Side-chain replacements in a minibinder against a MarR family regulator

The target is a bacterial transcriptional regulator of the MarR family, possibly a single domain of the full protein. Its site is an arginine-rich surface formed by helices and neighbouring loops. The binder is a helical minibinder of 92 residues.

Target sequence: MTRERQDLLSRSALGVFRLNGRFLAVADELAKPAGLTAAWWQVLGAVLHDPLPVSGIARTMGITRQSVQRIADLLVERGLAEYRPNPAHRRAKLLAPTDEGRAAIAEINPGHAAFADRLAEAFGEAELADAVRVLERLSKVLDTMPPAVTEP

Starting binder sequence: SMTVREQLFELLEYFAANDRHSVDEMRRLVDLADQVMFQHLGDEEMWDAIDEVISYAMDALKEAGDPAKVAKILRELKPHVEKALGLLRALQ

Predicted starting complex, target first:
Amino acid sequence: MTRERQDLLSRSALGVFRLNGRFLAVADELAKPAGLTAAWWQVLGAVLHDPLPVSGIARTMGITRQSVQRIADLLVERGLAEYRPNPAHRRAKLLAPTDEGRAAIAEINPGHAAFADRLAEAFGEAELADAVRVLERLSKVLDTMPPAVTEP
Amino acid sequence: SMTVREQLFELLEYFAANDRHSVDEMRRLVDLADQVMFQHLGDEEMWDAIDEVISYAMDALKEAGDPAKVAKILRELKPHVEKALGLLRALQ
């Protein structure tokens, strides 16, 4: 029981780590013609419809706030994004795309759609939907569990 | 050895007790707070409180060449430090 559960946990984590690397490689390939990296695409995509503070983007991406801050600053420097005041009157600003940032995302769309079609045909659309459901559920469970014990 | 959360708690206590902080101290605060936030320490209130601490500390770092601006930002930071401490105490 416990050894089997440890095995399932390890295989789940390692599978996710490997898939993360594979998805980032694909995202880099798709974003390259638009002059973006996978990371720049992910940050711009997170705010495409609704501006968010850097901390909110970080929660969405599952990376540190400071990593997102560096990417956001680069996007703003390149004119692909801009900071806007946060209505809550906090020092944390909202990140939003510029028209140039929206155009860059739009350049990626045809390649993204074509890859989505190829993946769905190769893996199965229903199977891909199942994977999404399982991954989102596991992510929510991990978000609500206490941190792993790290004692002195 | 202390966990990152315990290190942040002690650093926040130091920030609560003192009015002046070096660039290195502010950078350490940002780094520790970022690590704790990444570990999903608690509810949304904790996340928001730590985000405010980071935002103030980063603004102070940006203004490091202007002591009057830094002093103002650090005064405004202190209530957020106190709030974060209160929330972290509730977890201990």

All structures and binding effects described here are computed predictions, and none is an experimental finding. Each step replaces one or two binder residues in the reference, meaning the best design so far, and is judged against it.

1. Asp48Met replaces a residue of binder helix 3 that has no steady contact with the target. Predicted binding is reduced, and the starting design remains the reference. The methionine rests against target His89, but binder Ser55 loses its hydrogen bond to target Arg65 and binder Met58 leaves target Gln69. These losses may outweigh the added contact.

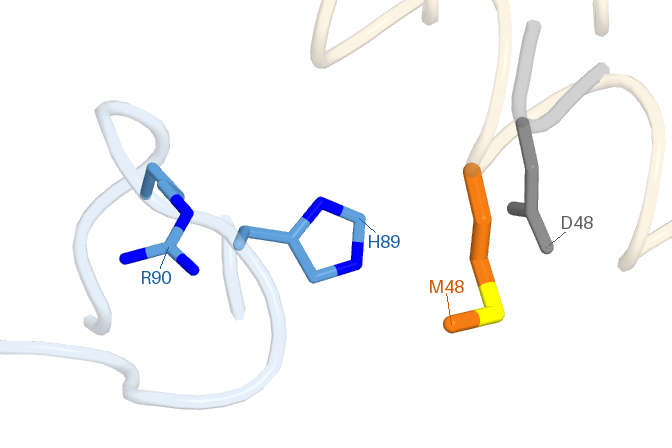
Asp48Met with target His89 and Arg90; close-ups show the old side chain in gray, the new one in orange and target residues in blue. Only one of the repeated predictions is pictured each time, with dashes for its possible hydrogen bonds; the text counts only contacts that most of the models share.

2. Ser1Ala and Leu41Met alter two loop residues, neither in regular contact with the target. The modelled interface improves, and both are carried forward. Binder Ala1 makes no lasting contact, whereas Met41 forms a backbone hydrogen bond to target Arg59 and lies against target Gly62. This suggests a role for the methionine, but the two replacements are not tested separately.

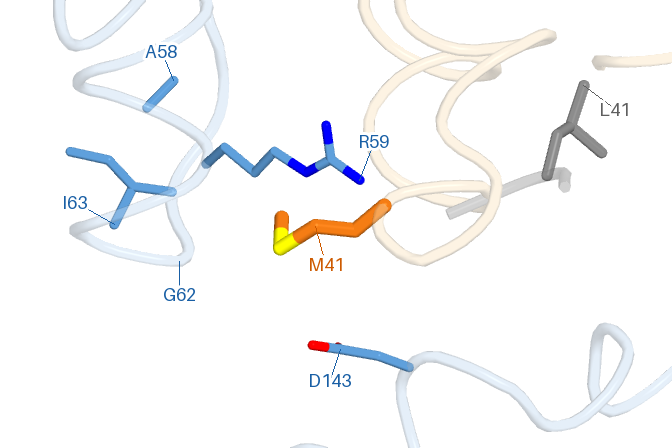
Leu41Met, with the old binder superposed on the new pose, and target Ala58, Arg59, Gly62, Ile63 and Asp143.

3. Met58Tyr puts an aromatic ring in helix 3, where the methionine touches target Gln69. Computed binding goes down sharply, so the reference stands. The tyrosine keeps that contact and hydrogen-bonds to target Asp73, and further contacts appear elsewhere, including a hydrogen bond from binder Asp34 to target Gln66. These gains do not explain the decline.

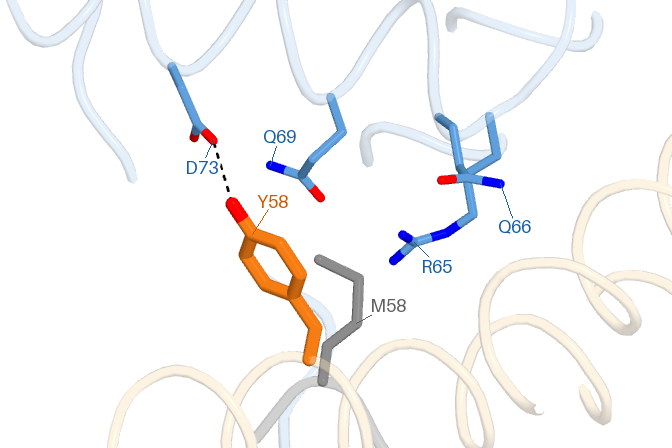
Met58Tyr with target Arg65, Gln66, Gln69 and Asp73.

4. Met58Arg gives the same neighbour of target Gln69 a positive charge. The variant is inferior by the score and is set aside. The arginine still touches target Gln69 and adds a salt bridge to target Asp73. Both replacements here reach that aspartate without benefit, perhaps because a larger, more polar side chain is costly to accommodate.

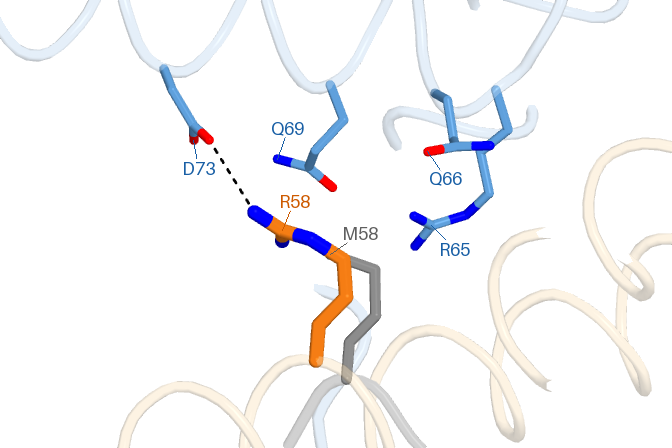
Met58Arg with target Arg65, Gln66, Gln69 and Asp73.

5. Glu52Ile exchanges a helix 3 acid that has no steady target partner for a branched hydrocarbon. Predicted binding is improved, and this design becomes the reference. The isoleucine sits against target His89, probably offering the ring a better nonpolar surface than glutamate does.

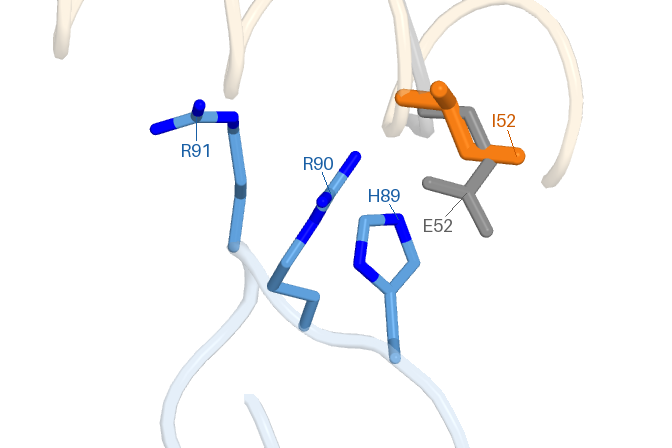
Glu52Ile with target His89, Arg90 and Arg91.

6. Trp47Tyr changes the helix 3 aromatic residue that lies against target Ser55 and Arg59. Computed binding goes up, and the replacement is kept. The tyrosine preserves both contacts and adds a hydrogen bond to the backbone of target Ser55, while binder Met41 now also leans on target Arg59. A ring that combines packing with a well-placed hydroxyl is the likely advantage.

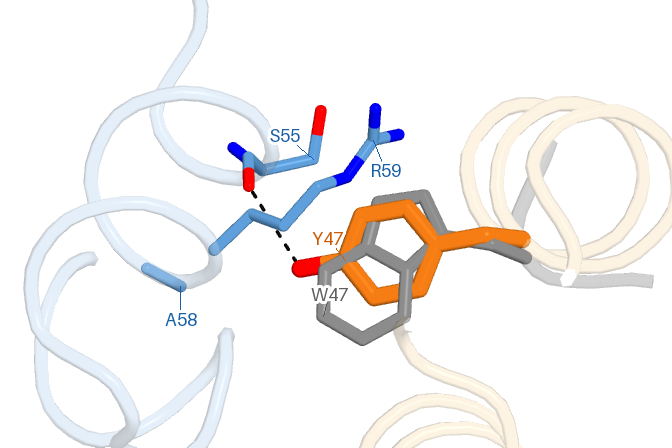
Trp47Tyr with target Ser55, Ala58 and Arg59.

7. Asp48Trp and Tyr56Gln are made together in helix 3. In the current reference, the aspartate forms a salt bridge with target Arg59 and the tyrosine touches target Arg91. The modelled interface deteriorates greatly, and neither is kept. The tryptophan trades the salt bridge for contact with target Pro53 and Ser55. The glutamine still meets target Arg91, but binder Ser55 no longer does. Losing the acid may matter, as it may in step 1, although the two effects cannot be separated.

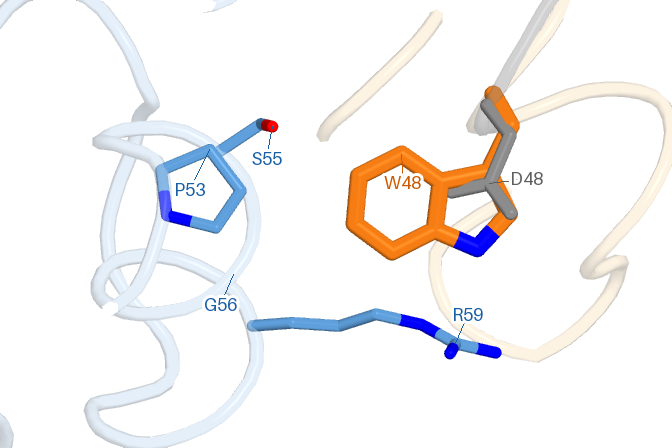
Asp48Trp with target Pro53, Ser55, Gly56 and Arg59.

8. Asp51Pro replaces a helix 3 residue that touches and hydrogen-bonds to target Ser55 and forms a salt bridge with target Arg65. It is expected to hurt severely and is discarded. The complex cannot be modelled with confidence, so the new contacts are unknown. Proline lacks the carboxylate and tends to disrupt helices, and either could be responsible.

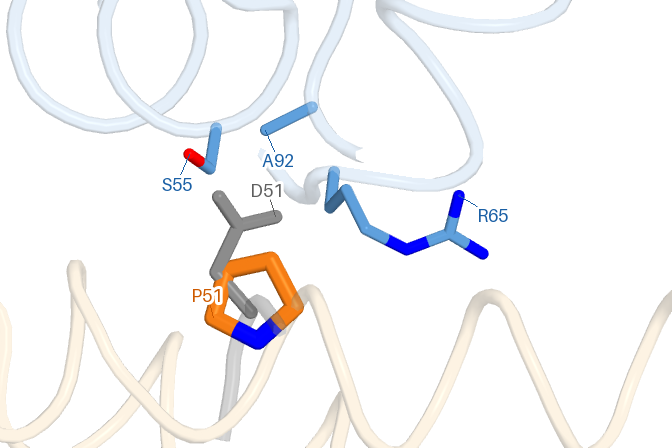
Asp51Pro with target Ser55, Arg65 and Ala92.

9. Tyr47His shortens the side chain that contacts target Ser55 and Arg59 and hydrogen-bonds to the serine's backbone. Predicted binding is much reduced, and tyrosine stays. The histidine touches both residues but lacks the hydrogen bond, and binder Val30 parts from target Gln66. The smaller ring probably cannot match the reach or surface of tyrosine.

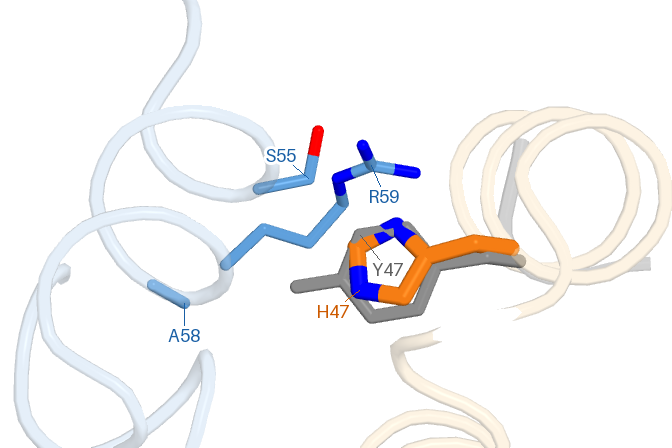
Tyr47His with target Ser55, Ala58 and Arg59.

10. Asp34Glu lengthens a helix 2 acid that hydrogen-bonds to the backbone of target Arg65 and Gln66 and rests against the latter. The result is far inferior by the score and is dropped. The glutamate still touches target Gln66 and gains a salt bridge to target Arg65, but the backbone bonds disappear. Binder Val30 also loses target Gln66, and binder Ser55 its hydrogen bond to target Arg65. The extra methylene apparently spoils a geometry that charge alone cannot replace.

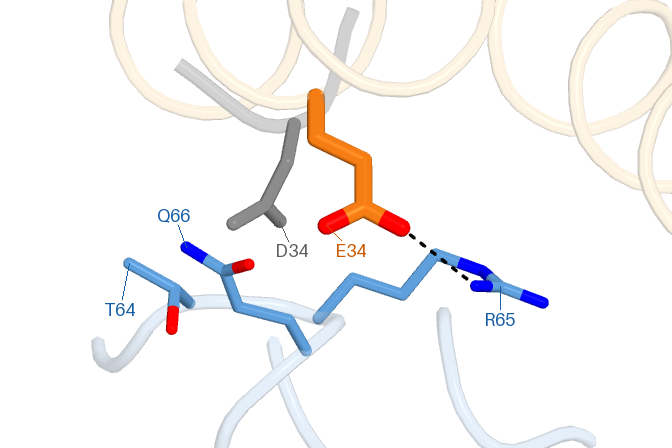
Asp34Glu with target Thr64, Arg65 and Gln66.

11. Asp59Ile in helix 3 is combined with Ile73Thr in helix 4. The aspartate lies against target Arg91 in a salt bridge, while binder Ile73 only grazes that arginine. Computed binding goes down steeply, leaving the reference as it is. Binder Ile59 keeps the contact without the charge pairing, and Thr73 remains marginal. The missing salt bridge is a plausible cause, though the threonine could also disturb the binder's own packing.

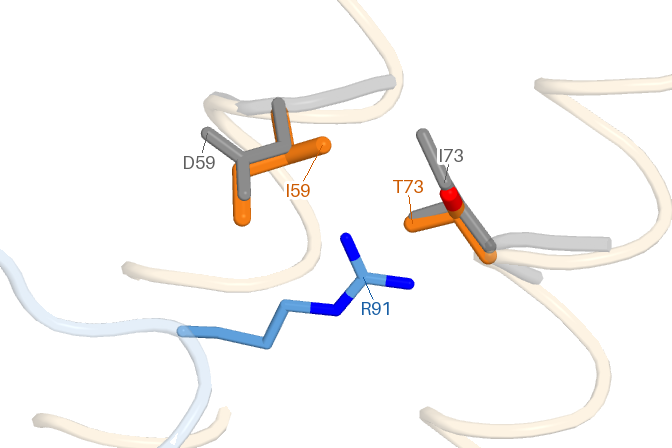
Asp59Ile and Ile73Thr with target Arg91.

12. Glu6Tyr removes a helix 1 negative charge that lies near the like charge of target Glu151. Predicted binding is essentially unchanged, and glutamate is retained. The tyrosine finds no steady partner, and the repulsion it relieves is presumably minor.

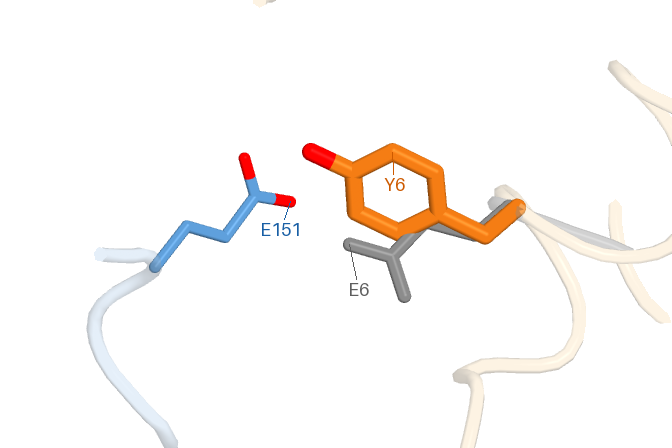
Glu6Tyr with target Glu151.

13. Met41Arg replaces the loop residue that now touches target Arg59, Gly62 and Ile63. The two designs are about level by the score, so methionine stays. The arginine instead meets target Asp143 in a salt bridge. Among other shifts, binder Asp34 gains a hydrogen bond to target Thr64, and binder Tyr47 one to the backbone of target Arg59. The new interactions seem to offset the lost packing.

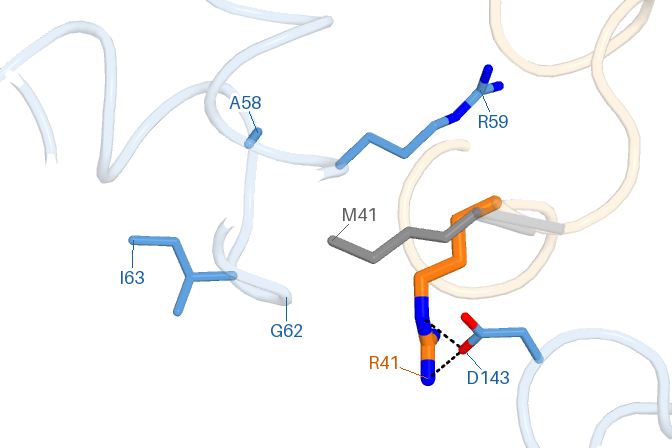
Met41Arg with target Ala58, Arg59, Gly62, Ile63 and Asp143.

14. Glu76Trp replaces a helix 4 acid that forms a salt bridge with target Arg91. The modelled interface deteriorates, and the variant is not adopted. The tryptophan only brushes the arginine. Binder Lys72 is no longer close to that positive charge, but this relief probably does not make up for the lost salt bridge.

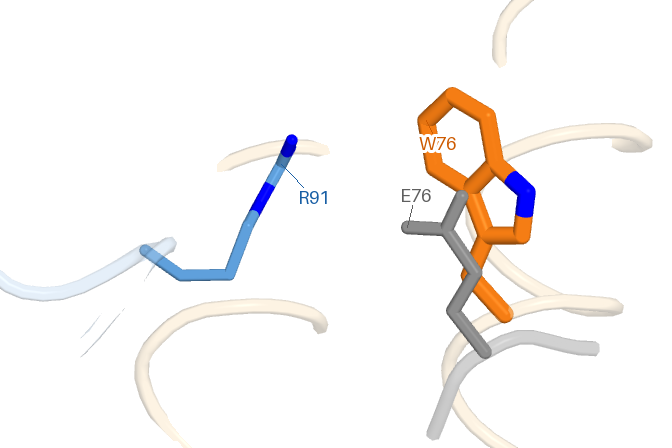
Glu76Trp with target Arg91.

15. Tyr47Ala removes the ring that lies against target Ser55 and Arg59, along with its hydrogen-bonding hydroxyl. This is expected to hurt greatly, and the reference holds. The alanine scarcely reaches target Arg59, and binder Met41 loses its contact there, although binder Met37 gains one with target Ser55. As in step 9, the position appears to need a long aromatic side chain.

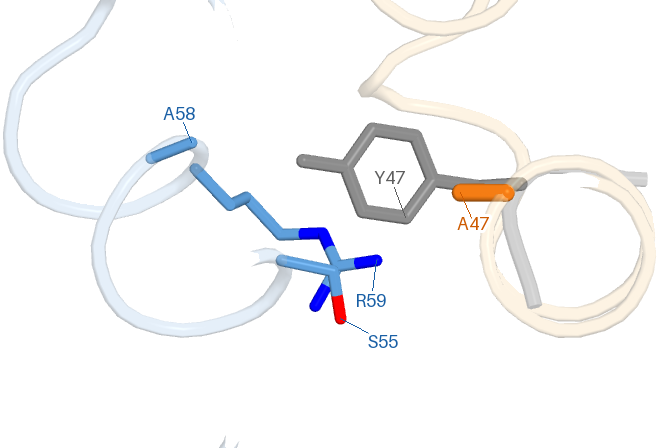
Tyr47Ala with target Ser55, Ala58 and Arg59.

16. Asp34Asn and Asp59Ala neutralize two acids, the first bonded to the backbone of target Arg65 and Gln66 and the second paired with target Arg91. Predicted binding is greatly reduced, and the pair is discarded. No reliable arrangement of the complex emerges. Weakening both sets of interactions would fit steps 10 and 11, but the share of each replacement is unknown.

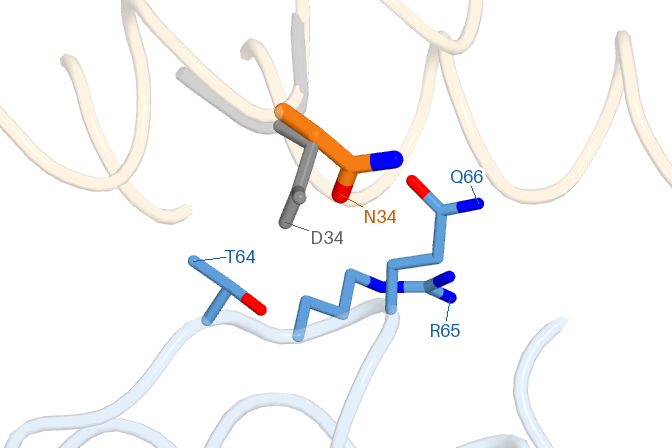
Asp34Asn with target Thr64, Arg65 and Gln66.

The best design is the reference reached in step 6, which carries Ser1Ala, Leu41Met, Trp47Tyr and Glu52Ile. Its predicted binding is greatly improved over the start, and its interface is modelled with confidence.

Final binder sequence: AMTVREQLFELLEYFAANDRHSVDEMRRLVDLADQVMFQHMGDEEMYDAIDIVISYAMDALKEAGDPAKVAKILRELKPHVEKALGLLRALQ

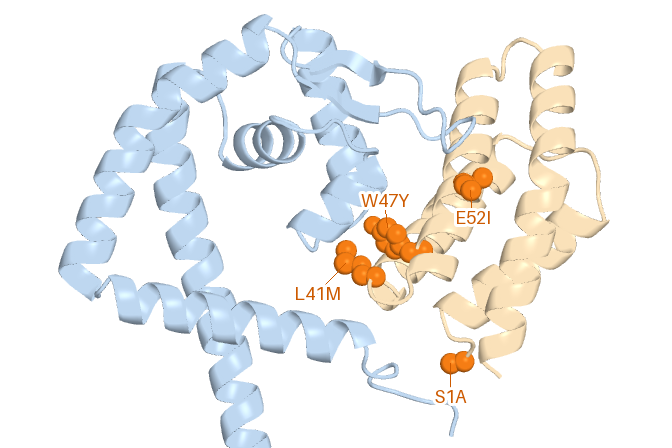
The whole final complex, with the target pale blue, the binder pale orange and side chains that differ from the start as orange spheres.

The predictions favor a binder that meets this target's arginines with acids: binder Glu44 and Asp48 at target Arg59, binder Asp51 at target Arg65, and binder Asp59 and Glu76 at target Arg91. At binder position 34 they prefer the short aspartate, which bonds to the backbone of target Arg65 and Gln66. Tyrosine is the best residue tried at binder position 47, and isoleucine suits position 52, opposite target His89. Binder Val30, Met37, Phe38 and Ile54 supply nonpolar packing but are never varied, while position 41 accepts methionine or arginine and position 6 glutamate or tyrosine.

Within the binder, the predictions disfavor removing the acids that pair with arginines, lengthening residue 34, shrinking Tyr47, placing proline at 51, and putting tyrosine or arginine at 58. An added hydrogen bond or salt bridge is not enough by itself to improve computed binding.